Q: The target is a homeodomain phBC6A51-type domain-containing protein from Clostridia.

Target sequence: MARKRVFTEDLIAAFLEYDKISDIMRATGLSRNTVTRYRDDPQFQDILNQRRVQIIRRSVQKMQQSLTDCVNVLNRIINNDDISPQIRVNAIQIMMSQCKSWTETADLAERVEALERQSKEE

Starting minibinder: SNMTVEEYMKKLTKLAEKGEKVRKKILKLYDNYDGSKETFDKILDLLEIFQKYAKQILKTADEMFDEYPDLFPEEGKKKKKKK

The two are predicted to dock like this:
Amino acid sequence: MARKRVFTEDLIAAFLEYDKISDIMRATGLSRNTVTRYRDDPQFQDILNQRRVQIIRRSVQKMQQSLTDCVNVLNRIINNDDISPQIRVNAIQIMMSQCKSWTETADLAERVEALERQSKEE
Amino acid sequence: SNMTVEEYMKKLTKLAEKGEKVRKKILKLYDNYDGSKETFDKILDLLEIFQKYAKQILKTADEMFDEYPDLFPEEGKKKKKKK
Repeated sequence: MARKRVFTEDLIAAFLEYDKISDIMRATGLSRNTVTRYRDDPQFQDILNQRRVQIIRRSVQKMQQSLTDCVNVLNRIINNDDISPQIRVNAIQIMMSQCKSWTETADLAERVEALERQSKEE
Repeated sequence: SNMTVEEYMKKLTKLAEKGEKVRKKILKLYDNYDGSKETFDKILDLLEIFQKYAKQILKTADEMFDEYPDLFPEEGKKKKKKK
């Protein structure tokens, strides 16, 4: 007999959002026995982990964009010859911290992408 | 707002420090990521907090630029003389 397990997007979304079996039952309309069978299914757990990694990757990319935006704003202060040198130095110090944060975040993004590729390999 | 430029810069510094602390927590949790929903939820909560600090930095800088336009002219401001 062919296996008939189908993991719908609505089912995956419910498990990503809720911890409690009762909440997942309410969100999906499924029985407790059915929900627990999905929870305990290793294939389904692999799908959930793949989706969690994808969500983290997107959130890390959003963090990178936010850091870039902060650097752009700080550059307006740094490149302004009409403000005191002390204020410009303060902005440079903040920018150096944000650039370090960007580098560390880019390293995280690469690691998350590597995990995402691994989980998609069969 | 009645803040001086120096007070704005102090606020920006504090926000950057708070963001850095949150970012470091995210990195530690991800280094130990076990695939569990518990760790996933913690990482997402911290990413949301980081985004709040980043948005506060941008908002605070925009407020300073708007309050002191002579000191911080907008990049899109062009000279009005065209001839």

A: All structures and binding outcomes here are computed predictions, not measurements.

Q: If we swap in p.Ile26Trp, p.Ile43Trp and p.Phe65Gln, does the binder hold the target any differently?

A: Yes, its predicted hold is far weaker, with no reliable bound structure. The binder's Ile26, in helix 1, grazes target Met63 and Leu108. In helix 2, Ile43 meets target Ile56, and Phe65 covers target Val73, Arg76 and Ile77. Tryptophans may crowd the interface, while glutamine gives up a hydrophobic ring.

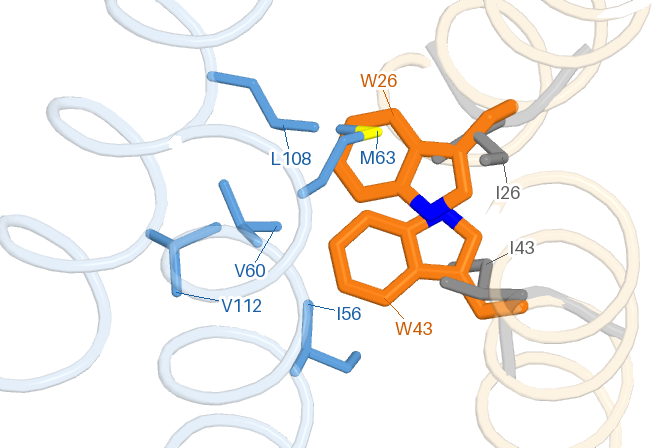
Edits p.Ile43Trp and p.Ile26Trp are laid onto the earlier pose near target Ile56, Met63 and Leu108, with old side chains gray, new ones orange and target residues blue. In every panel, a dashed line is a polar contact in that particular model; the text counts only contacts that most of the models share.

Q: What happens to binding with p.Thr13His, p.Phe50Val and p.Met64Asp?

A: It probably deteriorates sharply, and no dependable complex emerges. Thr13 in helix 1 touches target Ile94, while in helix 2 Phe50 lies against target Met63 and Leu67, and Met64 against target Ile77. These hydrophobic partners may be poorly served by a shorter valine or a charged aspartate.

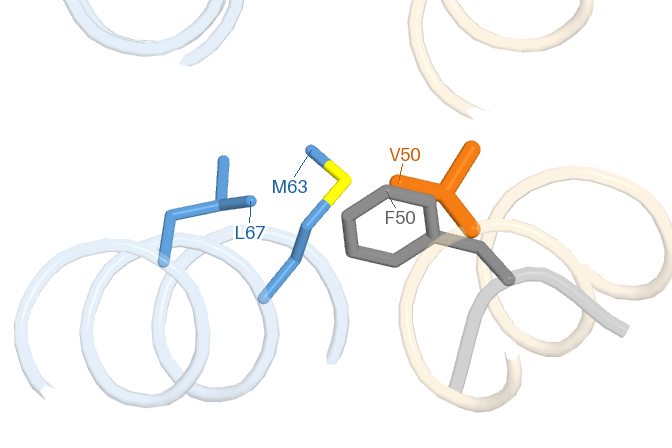
Edit p.Phe50Val is shown beside target Met63 and Leu67.

Q: What verdict would you give p.Ala54Ser, p.Leu58Glu and p.Phe65Leu?

A: Unfavourable; predicted binding goes down. Along helix 2, position 54 stays marginal. Leu58 rests on target Asp69, Cys70 and Val73, but glutamate only brushes them, perhaps repelled by the aspartate. Leucine at 65 keeps target Arg76 but loses Val73 and Ile77.

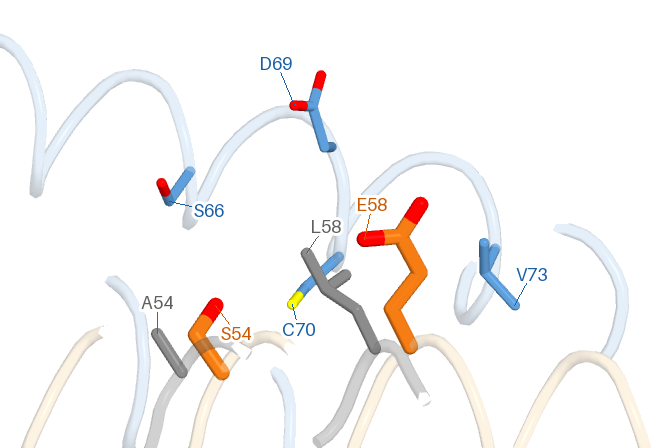
Edits p.Leu58Glu and p.Ala54Ser are shown near target Ser66, Asp69, Cys70 and Val73.

Q: Is this binder improved by p.Lys37Glu and p.Gln51Asn?

A: It appears not; predicted binding worsens greatly, and its placement becomes uncertain. In helix 2, Lys37 forms a salt bridge with target Asp19, and Gln51 hydrogen-bonds to target Ser66. Glutamate would turn attraction into repulsion, and asparagine may fall short.

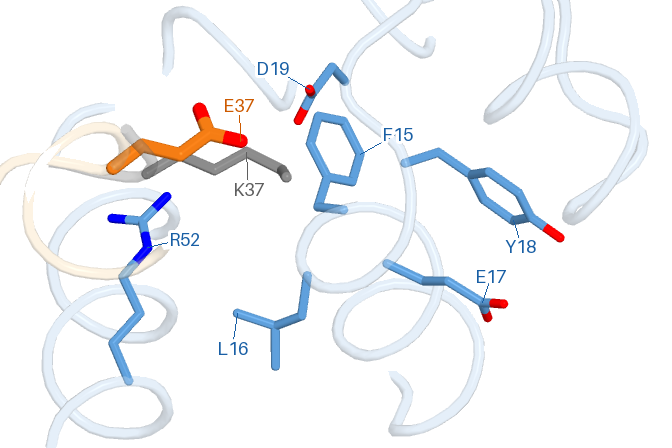
Edit p.Lys37Glu is shown near target Tyr18, Asp19 and Arg52.

Q: With p.Gly35Asp, p.Ile43His, p.Leu58Arg and p.Ala61Met, does the hold change?

A: Yes, the modelled binder loses hold. Loop residue 35 trades a backbone hydrogen bond to target Arg52 for contact with Asn49, and His43 still meets target Ile56. Arg58 pairs with target Asp69 but leaves Cys70 and Val73, while Met61 extends beyond target Val73 to Cys70 and Leu74. The binder's Asp31 also loses its salt bridge to target Arg111. The new contacts apparently fail to repay the losses.

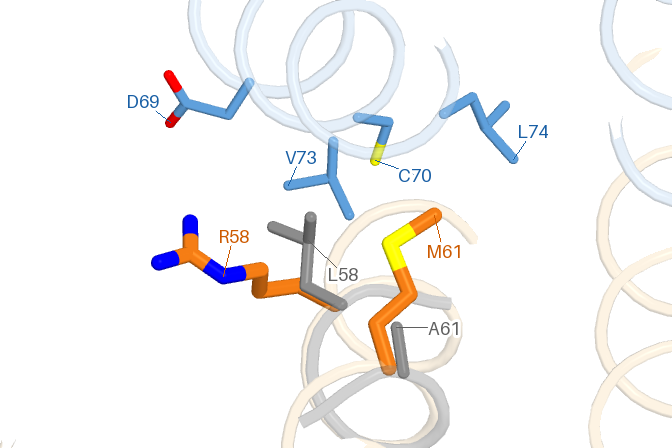
Edits p.Leu58Arg and p.Ala61Met are shown beside target Asp69, Cys70, Val73 and Leu74.

Q: What happens when the binder carries p.Leu27Phe and p.Tyr33Ile?

A: Binding probably deteriorates. In helix 1, residue 27 leaves target Glu104 and Leu108 for Arg111. Loop residue 33, previously skimming target Arg52, Val53 and Ile56, now meets Leu115. Losing hydrophobic contact with Leu108 may be the cost.

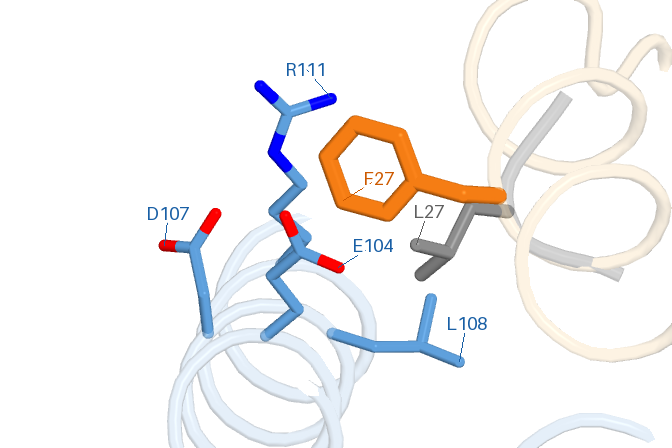
Edit p.Leu27Phe is shown among target Glu104, Leu108 and Arg111.

Q: What is your verdict on p.Met9Asn and p.Phe40Glu?

A: Strongly unfavourable; predicted binding drops, leaving no credible pose. Met9 in helix 1 sits against target Ile87, Asn90 and Ala91, and Phe40 in helix 2 against target Arg52, Ile55 and Ile56. Polar replacements probably suit these largely hydrophobic patches badly.

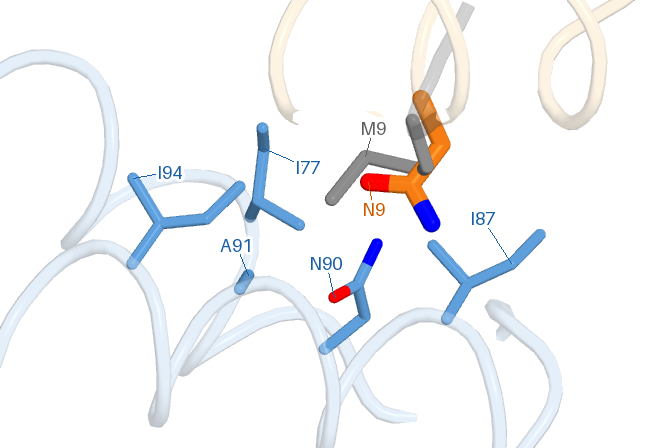
Edit p.Met9Asn is shown near target Ile87, Asn90 and Ala91.

Q: Is the binder improved by p.Met9Arg, p.Leu12Val, p.Tyr30Phe and p.Phe40Val?

A: It appears not; predicted binding is far worse, with no trustworthy complex. In helix 1, Leu12 only skims target Ile77 and Ile94, while Tyr30 meets target Leu108, Val112 and Leu115. Those edits are chemically mild, so I suspect the charge at 9 or the missing ring at 40, though neither is isolated.

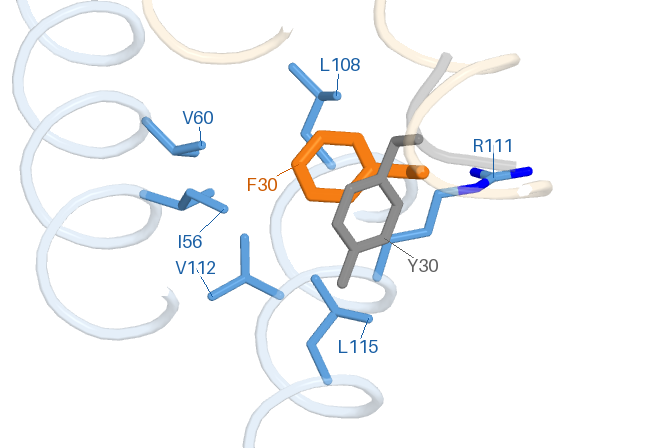
Edit p.Tyr30Phe is shown near target Leu108, Val112 and Leu115.

Q: If we swap in p.Arg23Glu, p.Phe40Val and p.Ala61Lys, is the hold any different?

A: Yes, it is predicted to be far weaker, and the pose is unresolved. Arg23 in helix 1 hydrogen-bonds to target Ser101 and pairs with Glu104, which glutamate would repel. Position 40 again loses its ring, and lysine at 61 would put a charge by target Val73.

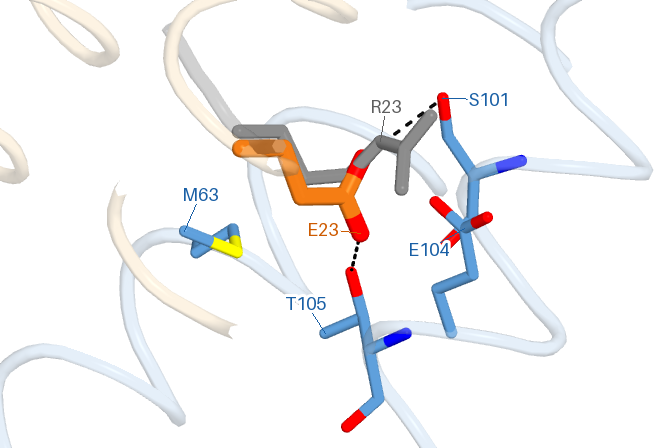
Edit p.Arg23Glu is shown near target Ser101 and Glu104.

Q: What happens to binding with p.Lys37Glu and p.Ile57Val?

A: It probably deteriorates greatly, with no reliable arrangement of the chains. Ile57 in helix 2 touches target Cys70, and valine only trims it, so the charge reversal beside target Asp19 seems the likelier cause.

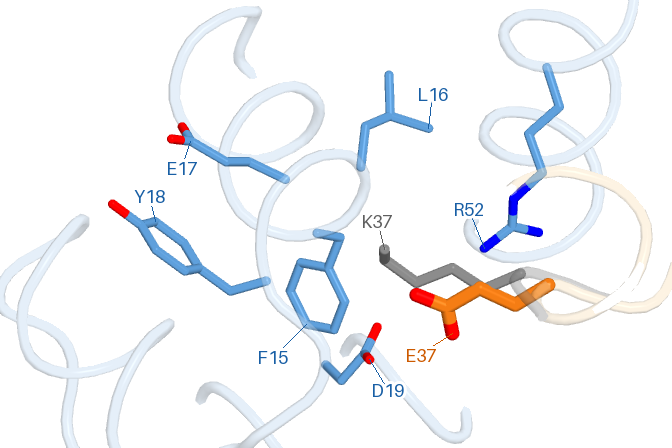
Edit p.Lys37Glu is shown beside target Glu17, Tyr18 and Asp19.

Q: How would you judge p.Phe40Tyr and p.Phe72Tyr?

A: Unfavourable; predicted binding goes down. Tyr40 keeps target Arg52, Ile55 and Ile56, though the binder's Leu44 loses Ile55. Loop residue 72 leaves target Ile77 and Ile83 and merely grazes Asn80. Either added hydroxyl may sit awkwardly among hydrophobic groups.

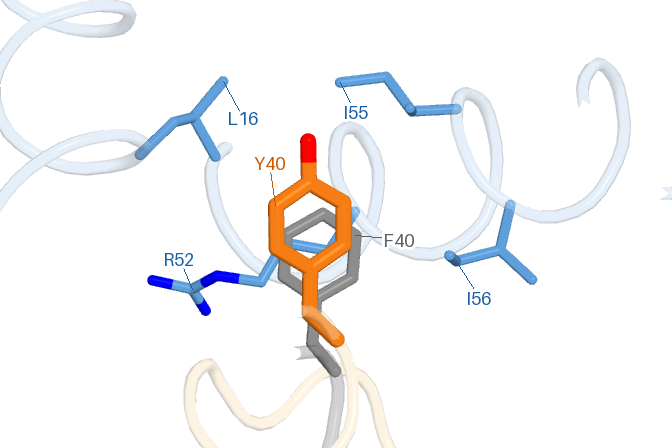
Edit p.Phe40Tyr is shown with target Arg52, Ile55 and Ile56.

Q: Is the binder improved by p.Lys37Glu and p.Gln51Leu?

A: It appears not; predicted binding worsens greatly, without a dependable pose. Leucine cannot keep Gln51's side-chain hydrogen bond to target Ser66. However, Glu37 has now fared this badly alongside different edits, which points to repulsion from target Asp19.

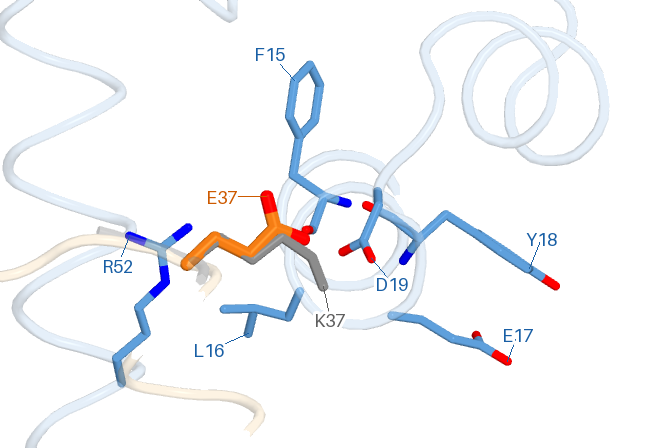
Edit p.Lys37Glu is shown near target Leu16, Asp19 and Arg52.

Q: With p.Leu47Phe and p.Leu71Gln, does the binder hold on any differently?

A: Yes, it is predicted to hold on far better, and this becomes the best design so far, carrying both edits forward. In helix 2, Phe47 keeps leucine's contacts with target Ser59 and Met63 and adds Val60. Loop residue 71 retains its backbone hydrogen bond to target Asn80 but loses Ile83. Fuller hydrophobic packing by the ring is a plausible, unproven explanation.

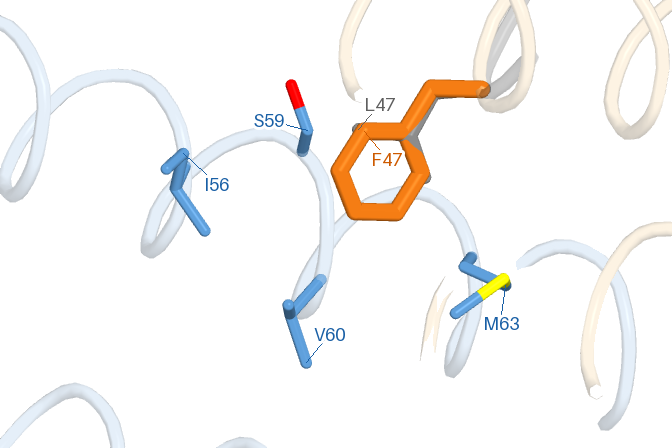
Edit p.Leu47Phe is shown against target Ser59, Val60 and Met63.

Q: What happens when that design carries p.Asp31Glu and p.Phe47Tyr?

A: Binding probably deteriorates sharply. Residue 31 in helix 1 keeps its salt bridge to target Arg111, but Tyr47 exchanges target Val60 for Lys62. Its hydroxyl may be unwelcome in that hydrophobic spot.

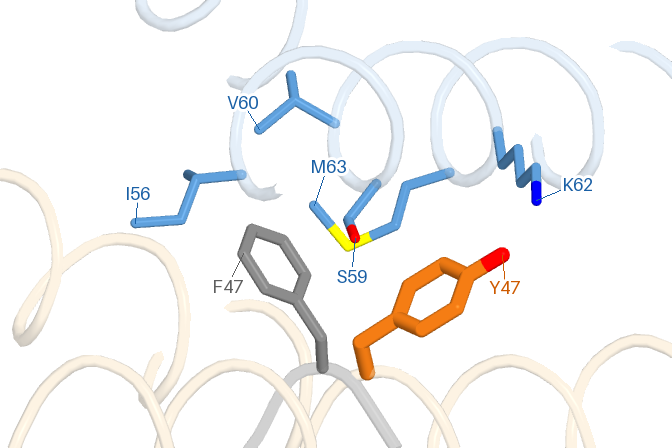
Edit p.Phe47Tyr is shown near target Val60, Lys62 and Met63.

Q: What verdict would you give p.Thr13Lys, p.Tyr30Leu and p.Ile57Phe?

A: Favourable; predicted binding goes up, making this the best design so far. Lys13 lies against target Ile94, which threonine by now only brushes. Phe57 reaches beyond target Cys70 to Leu74 and Ile94. Leu30 keeps target Ile56 and Leu108 but gives up Arg111, Val112 and Leu115. Better coverage around Ile94 may outweigh that loss.

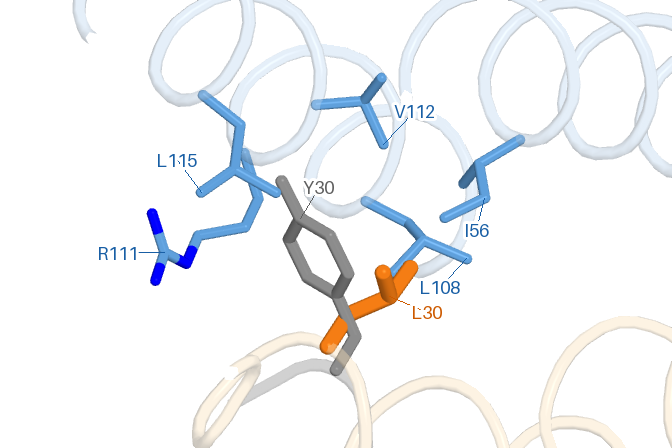
Edit p.Tyr30Leu is shown near target Ile56, Leu108, Val112 and Leu115.

Q: Is that design improved by p.Lys13Arg, p.Phe50Tyr and p.Gln51Ser?

A: It appears not; predicted binding hardly changes, so the edits are not kept. Arg13 adds a hydrogen bond to target Gln93, Tyr50 keeps target Met63 but loses Leu67, and Ser51 drops the bond to target Ser66. Gains and losses may cancel.

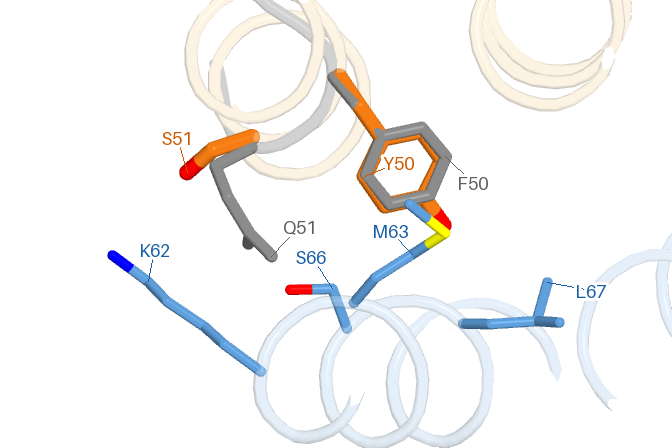
Edits p.Phe50Tyr and p.Gln51Ser are shown near target Met63, Ser66 and Leu67.

Q: If we swap in p.Leu30Ile, p.Phe47Met and p.Phe72Leu, does the hold change?

A: Not really; the prediction is about the same, and the best design so far stands. Ile30 keeps leucine's partners, and Met47 covers target Ser59, Val60 and Met63, suggesting that aromaticity is optional there. Leu72 loses steady contact with target Arg76, Ile77 and Ile83, at no evident net cost.

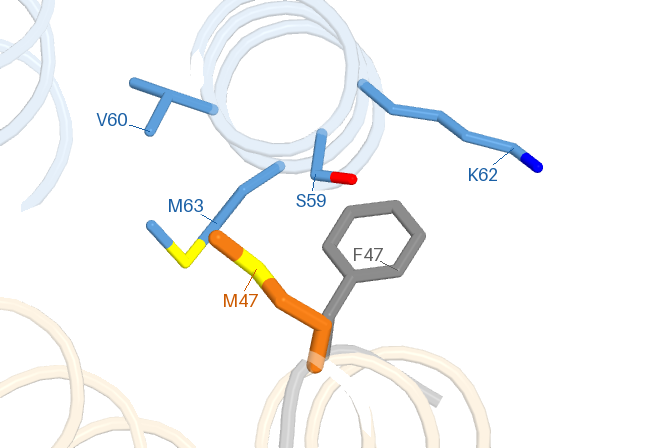
Edit p.Phe47Met is shown against target Ser59, Val60 and Met63.

Q: What happens to binding with p.Leu12Met, p.Arg23Met, p.Leu27Lys and p.Lys78Arg?

A: It probably improves, and these edits are kept. Met23 gives up the salt bridge to target Glu104 but adds Leu67 and Thr105 to its contacts with Met63, Ser101 and Glu104. Lys27 stays against target Leu108 and gains a salt bridge to Asp107. Met12 remains marginal, and Arg78 in helix 3 makes no lasting contact. Positions 23 and 27 seem the likeliest contributors.

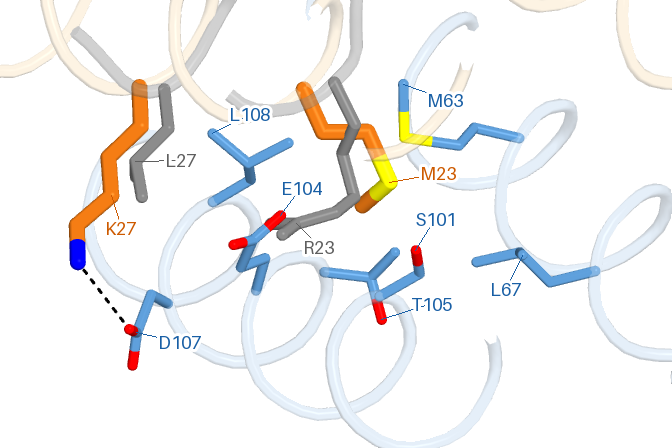
Edits p.Arg23Met and p.Leu27Lys are shown near target Met63, Leu67, Glu104, Asp107 and Leu108.

Q: Which design is best overall?

A: The one from that trial, whose modelled interface is confident and whose predicted binding is far better than the start's.

Final sequence: SNMTVEEYMKKMKKLAEKGEKVMKKIKKLLDNYDGSKETFDKILDLFEIFQKYAKQFLKTADEMFDEYPDQFPEEGKRKKKKK

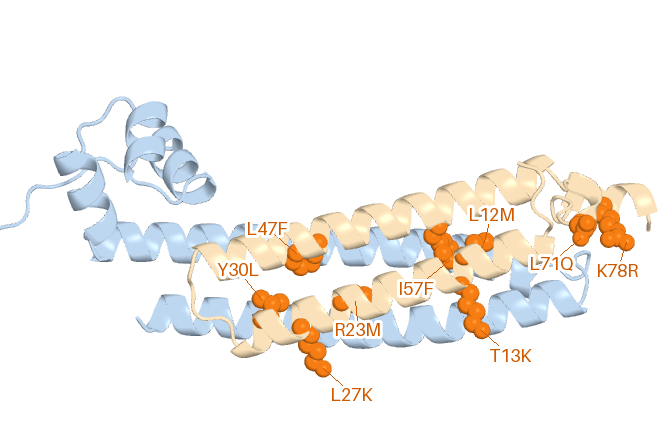
The final complex shows the target in pale blue and the binder in pale orange, with side chains that differ from the start as orange spheres.

Q: What does this target want from a binder?

A: The predictions favour a long hydrophobic face built from binder helices 1 and 2, although edits always came in groups, leaving individual credit uncertain. That face has Phe40 against target Ile55 and Ile56, phenylalanine or methionine at 47 by target Val60 and Met63, and Met23 and Phe50 at target Met63 and Leu67. Phe57 reaches target Leu74 and Ile94, a long lysine or arginine at 13 also covers Ile94, and Met9, Leu58 and Phe65 extend the surface.

They also favour complementary charges, with binder Lys37 at target Asp19, Lys27 at target Asp107 and Asp31 at target Arg111. They disfavour acidic residues at binder positions 23, 37 and 58, which face target acids, along with polar replacements for Met9, small or charged ones for Phe40, and tyrosine at 47.